Mutations in a nanobody designed against chagasin

The target is proteinase inhibitor I42 (chagasin) from Negativicutes, possibly one domain of the protein: MKLIDVFESDYGQIIILPMDATLRVFLEEKPSTGYRWQVEGRSNCLKMVSHEFLAKSDPAIGAGGTAVFYFKPVKPGYCSLSLKLWRSWEGDKSIIKQFQIAVSVISG

The starting nanobody, numbered sequentially like the target, is: QVQLQESGGGLVQAGGSLRLSCAASGNIVSKYIMGWYRQAPGKEREFVAAIGLDGRTIYADSVKGRFTISRDNAKNTVYLQMNSLKPEDTAVYYCASEAKNYWGQGTQVTVSS

In silico complex, binder last:
Amino acid sequence: MKLIDVFESDYGQIIILPMDATLRVFLEEKPSTGYRWQVEGRSNCLKMVSHEFLAKSDPAIGAGGTAVFYFKPVKPGYCSLSLKLWRSWEGDKSIIKQFQIAVSVISG
Amino acid sequence: QVQLQESGGGLVQAGGSLRLSCAASGNIVSKYIMGWYRQAPGKEREFVAAIGLDGRTIYADSVKGRFTISRDNAKNTVYLQMNSLKPEDTAVYYCASEAKNYWGQGTQVTVSS
């Protein structure tokens, strides 16, 4: 399995993704605050296949962890990927962070 | 409220050059991935070029080597330099901000043989 990993520091980059690779997006999250990352909009060249949360190994109270989003390419082409960190019940005014990349899916 | 305004389109002979500009009303060119798209009559809008925040660029295969995207953050403007133009480049060209889905009104480029 080929993996291409993207972190918060990759904001605004263009990522090259082969058709046989999985894109993993790693975003910091503190679930006890009620804030969650959510995919924003649709992507024509990617599909989200799973989402998980990796708690930090340090048991410090409220330390949080990492939200990991898994995407697989659906066809070659160029598309964008955006996520927002928000409390969905408070609406768009609650957005405190955004993440964006562009993805170029290539054959082979 | 952000507006994008394309300019620089026109009629040009095949083999010629044009430079398109996209001026933003808001301070967005330094904050978002910017791109150019085009739409010919009766066809779907297609990707042309994009520029990331780190300056990395990517192009559709049909324009690679002929077109160059660039940005000027101080002027809040994105450019598309189009060289060696072909009749099949004839289209309305649109500037866009990828993450926020802001789109301009478009500028017509017509390439005569």

All structures and binding effects are model predictions, and experiments might show otherwise.

Trial 1 introduces L53V, D54Q and E98L into the starting nanobody. In CDR2, L53 packs against target Y11 and G12, with a backbone hydrogen bond to G12, and D54 grazes target Q13; in CDR3, E98 rests on target Y78. Predicted binding is much weaker. No reliable pose emerges, so the loss cannot be traced to one mutation.

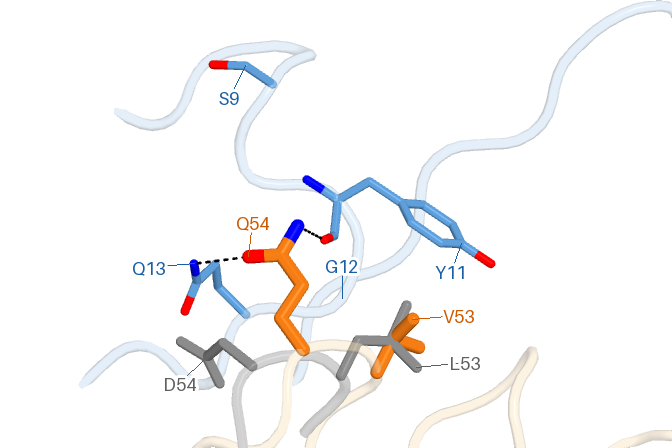
L53V and D54Q near target Y11, G12 and Q13, with old side chains gray, new ones orange and target residues blue. Each close-up shows one of several predicted models, with close polar atoms joined by dashes; the text follows the consensus of the predictions, so the two can differ.

Trial 2 makes R56K and I58L in CDR2, where R56 hydrogen-bonds to the backbone of target I14 and I58 lies against target I14 and Y78. The pair is predicted to be neutral, and the starting design remains the current lead. K56 only brushes I14, while the equally hydrophobic L58 keeps both contacts and reaches target S104.

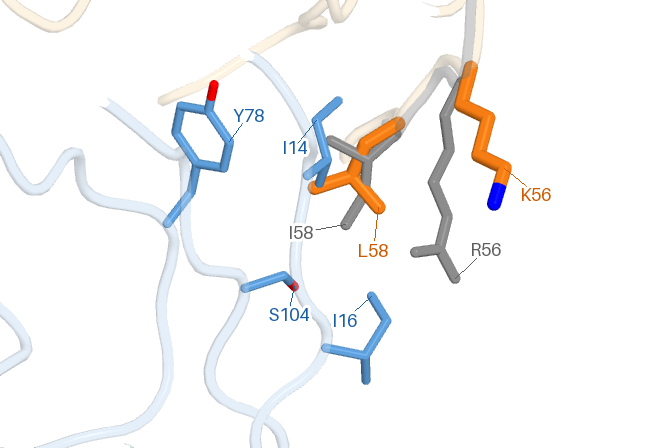
I58L and R56K beside target I14, Y78 and S104.

Trial 3 applies D54W and E98W, replacing the acidic residues next to target Q13 and Y78. The variant scores far below the current lead. Its placement is uncertain, and crowding by either large ring is only a possible explanation.

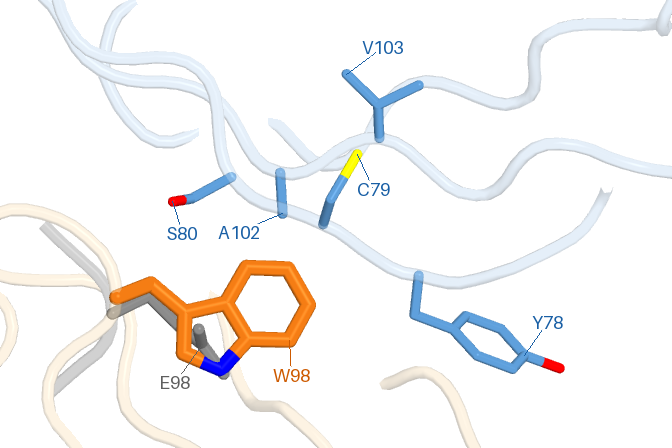
E98W with target Y78, C79 and S80.

Trial 4 combines Y32L, D54N and E98W. Y32, in CDR1, lightly touches target Y11 and Q100, while D54 and E98 sit by target Q13 and Y78. The combination is computed to be strongly unfavorable, and no dependable pose is found. All three variants lacking such a pose replace E98 with a hydrophobic residue.

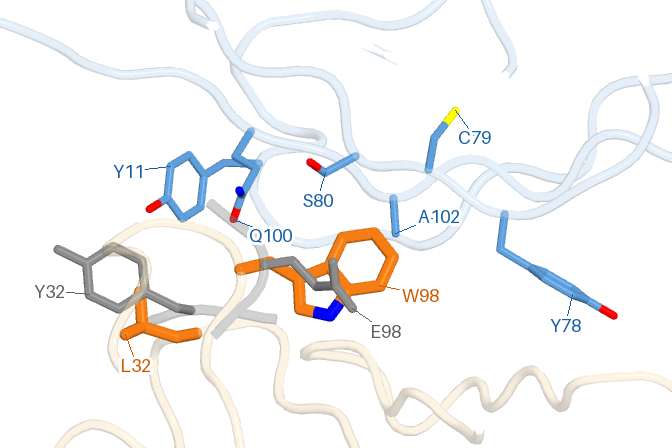
E98W and Y32L near target Y11, Y78, S80 and Q100.

Trial 5 makes Y32L, I51V and R56P. Y32 is marginal to the interface, I51 in CDR2 grazes target I14, and R56 bonds to the I14 backbone. Predicted binding is essentially unchanged. L32 remains peripheral, V51 has no lasting contact, and P56 lies against I14. Elsewhere, binder E98 gains a hydrogen bond to the target S80 backbone and binder K100 a salt bridge to target E40. The R56 bond appears dispensable, although these gains may offset its loss.

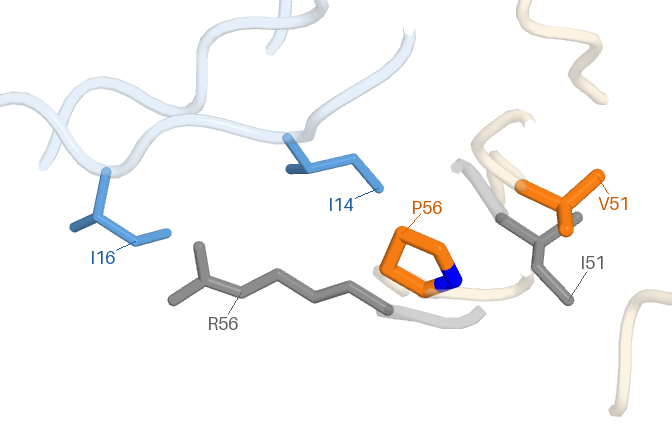
R56P and I51V beside target I14 and I16.

Trial 6 pairs D54N, next to target Q13, with R56K, at the hydrogen bond to target I14. The variant scores level with the current lead. N54 still skims Q13, and K56 preserves the bond. With Y32L and D54N each tolerated in another combination, E98W is the likeliest cause of the loss in trial 4.

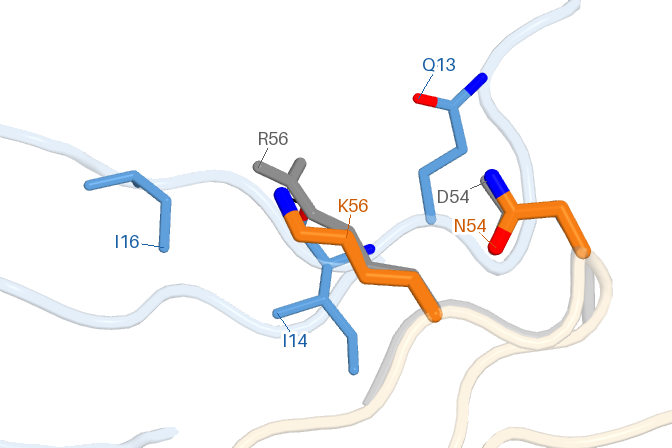
R56K and D54N near target Q13 and I14.

Trial 7 introduces A50W and I58L in CDR2. A50 contacts only target Y78, and I58 contacts target I14 and Y78. This variant is expected to be a stronger binder and becomes the current lead. W50 spreads across target I14, Y78, C79, A102 and V103, while L58 retains the isoleucine's partners. Since I58L was part of a neutral pair in trial 2, the gain probably comes from the indole covering a largely nonpolar strand surface beyond alanine's reach.

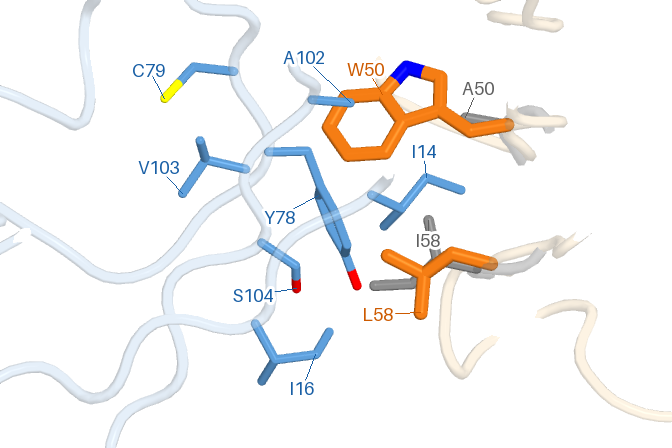
A50W and I58L against target I14, Y78, C79, A102 and V103.

Trial 8 makes I33M, G52Y and L53K. In CDR1, I33 packs against target G12, I101 and A102 and has a backbone hydrogen bond to target Q100. In CDR2, G52 skims target G12 and I14, and L53 holds target Y11 and G12. The set is predicted to be highly deleterious and yields no trustworthy pose. Tyrosine may not fit where glycine stood, or either other mutation may disturb nonpolar packing.

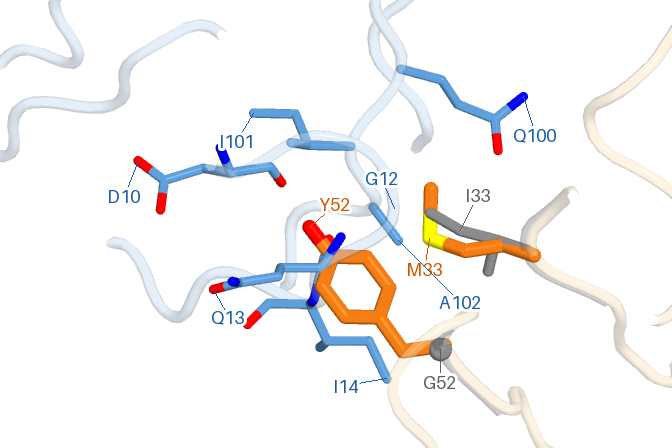
I33M and G52Y, overlaid on the earlier design's pose, near target G12, I14, I101 and A102.

Trial 9 applies K31R, Y32W and G52N. K31, in CDR1, bonds through its backbone to target Y11; Y32 grazes target Y11 and Q100, and G52 grazes target G12 and I14. The result scores far below the current lead. R31 keeps its bond, W32 meets target Q98 and Q100, and N52 contacts I14 and hydrogen-bonds to the G12 backbone. However, binder L53 loses its own bond to G12, and binder K100 its bond to target Q98. Asparagine may compete with the backbone pairing at G12, though W32 could also contribute.

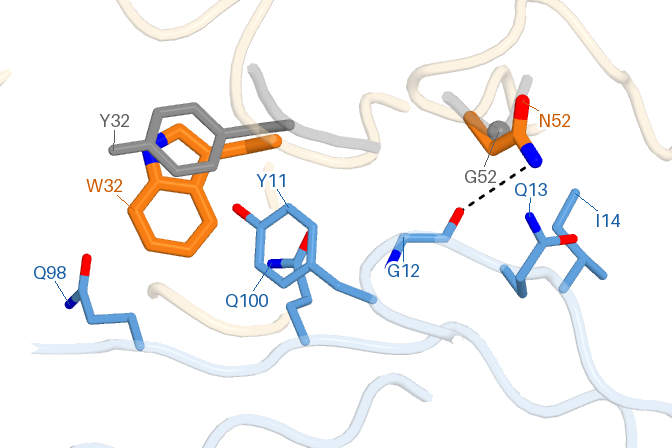
Y32W and G52N near target G12, I14, Q98 and Q100.

Trial 10 makes Y32N and G52A at the same lightly engaged positions, beside target Y11 and Q100 and target G12 and I14, respectively. Predicted binding is stronger, and both mutations enter the current lead. N32 hydrogen-bonds to Q100, and A52 fits against target Q13 and I14. Binder W50 extends to target S104, although binder E98 loses a bond to target S80. A short amide plausibly suits the glutamine, and a methyl group may fill space too tight for larger residues, but their contributions are not separated.

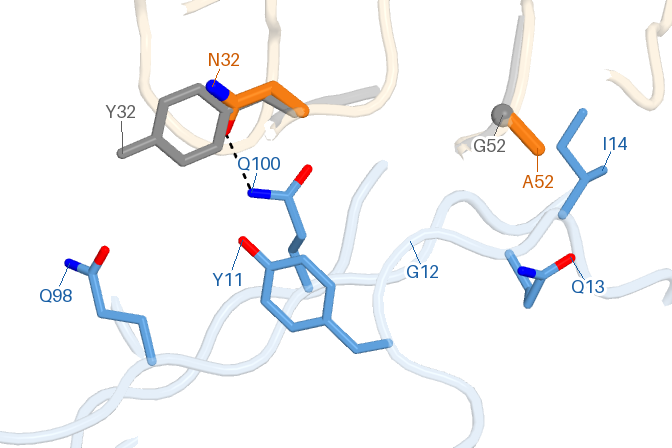
G52A and Y32N beside target Q13, I14 and Q100.

Trial 11 introduces E98Q and A99F in CDR3, where E98 now rests on target S80 and A99 on target Q100. The pair is computed to be unfavorable. The new glutamine hardly reaches S80, and F99 lies against Q100. Binder K31, N32 and I33 all lose their hydrogen bonds to the target, suggesting that the added bulk or the lost charge shifts neighboring CDR1.

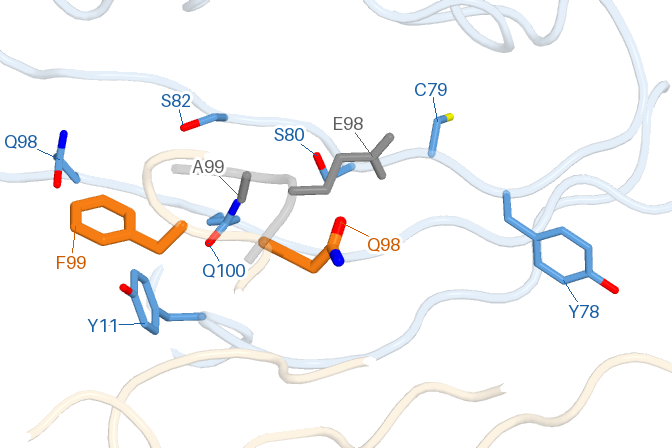
A99F and E98Q near target S80, S82 and Q100.

Trial 12 combines L58I, which restores the original residue against target I14 and Y78, with E98K at the contact with target S80. The variant is expected to be a much weaker binder. I58 keeps both partners, but K98 only brushes target S80 and Q100. Hydrogen bonds from binder N32 and K100 disappear, as does the contact of W50 with target S104. Because the swap at 58 looked neutral earlier, the charge reversal is the more likely cause.

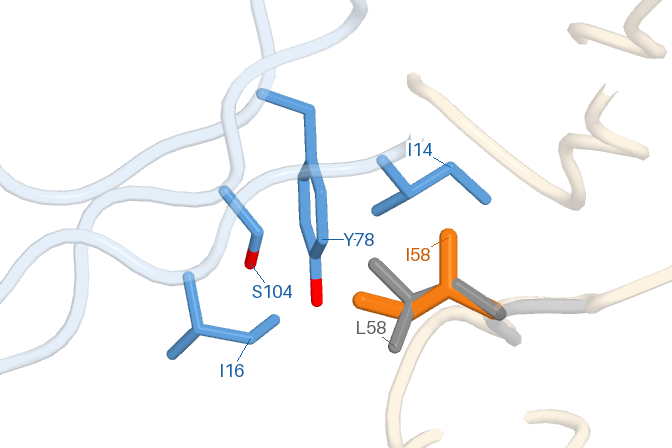
L58I beside target I14, Y78 and S104.

Trial 13 makes N32Y and W50M. N32 bonds to target Q100, and W50 covers the strand surface around target Y78 and A102. Predicted binding is far weaker. Y32 touches Q100 without a hydrogen bond, and M50 retains only A102. A flexible methionine seems a poor substitute for the broad indole, although the reversion at 32 may share the blame.

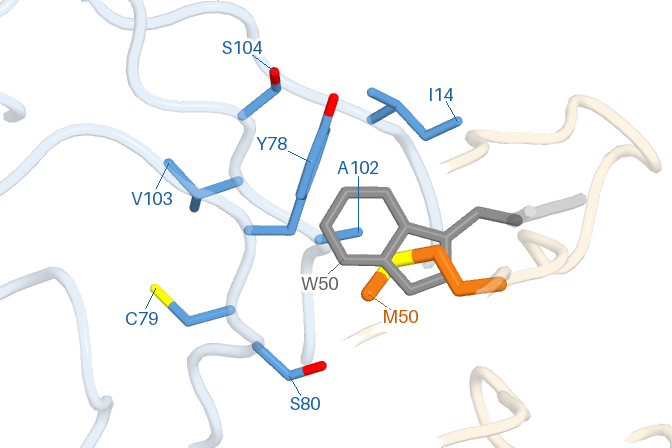
W50M with target I14, Y78, C79, A102 and V103.

Trial 14 applies T57S in CDR2, where threonine grazes target I14, and A99G, where alanine meets target Q100. The pair is predicted to be neutral and is not retained. S57 stays marginal, and G99 lightly touches target S82 and Q100, so neither lost methyl group seems essential.

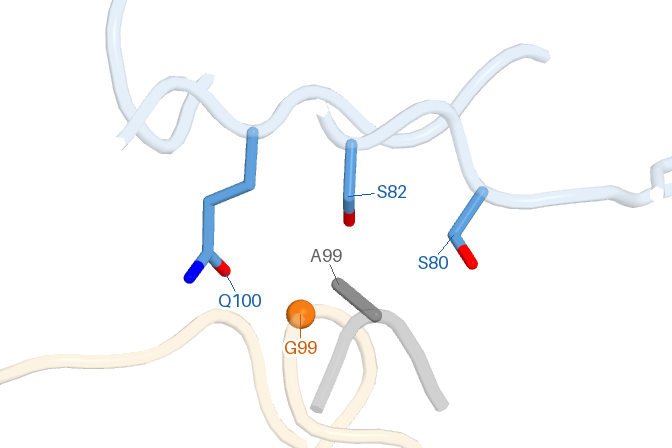
A99G near target S80, S82 and Q100.

Trial 15 introduces K31R, D54N and K100A. K31 bonds through its backbone to target Y11, D54 now packs against target Q13, and K100, in CDR3, hydrogen-bonds to target Q98. The variant scores above the current lead and replaces it. R31 keeps the backbone bond, N54 skims Q13, and A100 only brushes target Q100. Binder E98 regains a hydrogen bond to target S80, which may help, but the contacts at the mutated positions do not explain the gain.

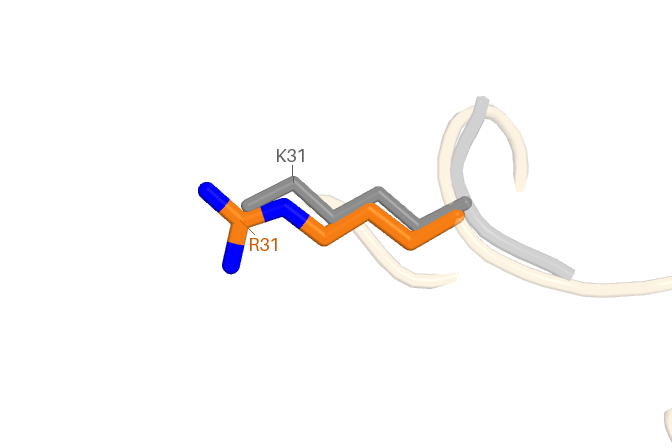
Close-up of K31R, with no target residue near enough to be drawn.

Trial 16 makes N54V, R56Q and Y59F in CDR2, where the existing residues graze target Q13, I14 and Y78, respectively. Predicted binding is about the same, and the current lead stands. V54 makes no steady contact, Q56 lies against I14 and bonds to its backbone, and F59 remains marginal. These positions appear to be tolerant edges of the interface.

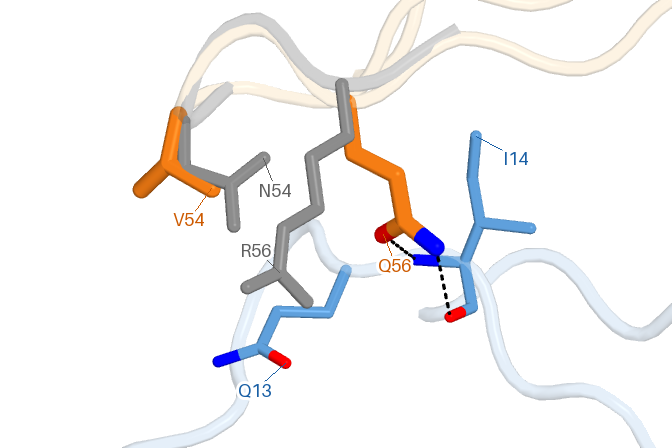
R56Q and N54V beside target Q13 and I14.

The best design overall is that of trial 15, carrying K31R, Y32N, A50W, G52A, D54N, I58L and K100A. It has a confidently modelled interface and is expected to be a much stronger binder than the starting nanobody.

Its sequence is: QVQLQESGGGLVQAGGSLRLSCAASGNIVSRNIMGWYRQAPGKEREFVAWIALNGRTLYADSVKGRFTISRDNAKNTVYLQMNSLKPEDTAVYYCASEAANYWGQGTQVTVSS

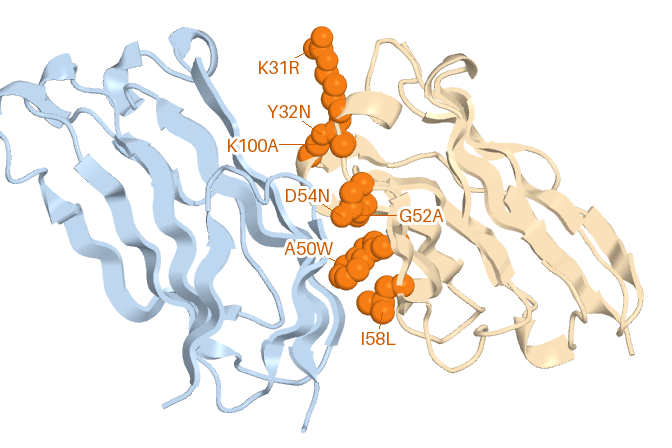
The final complex, with the target pale blue, the binder pale orange and side chains that differ from the start as orange spheres.

The predictions favor a broad aromatic at binder position 50, covering target I14, Y78, C79 and A102 to S104, with binder F47 and an aliphatic residue at 58 also against Y78. Around target Y11 to I14, they favor a small alanine at 52, hydrophobic I33 and L53, and intact backbone hydrogen bonds from positions 31 and 53. The polar side of the site appears to suit asparagine at 32 facing target Q100, glutamate at 98 bonding to target S80, and a small residue at 99. Positions 54, 56, 57 and 59 look more permissive. The changes to avoid, though seen only in combinations, are replacing E98, exchanging W50 for methionine, and placing anything larger than alanine at 52 or 99.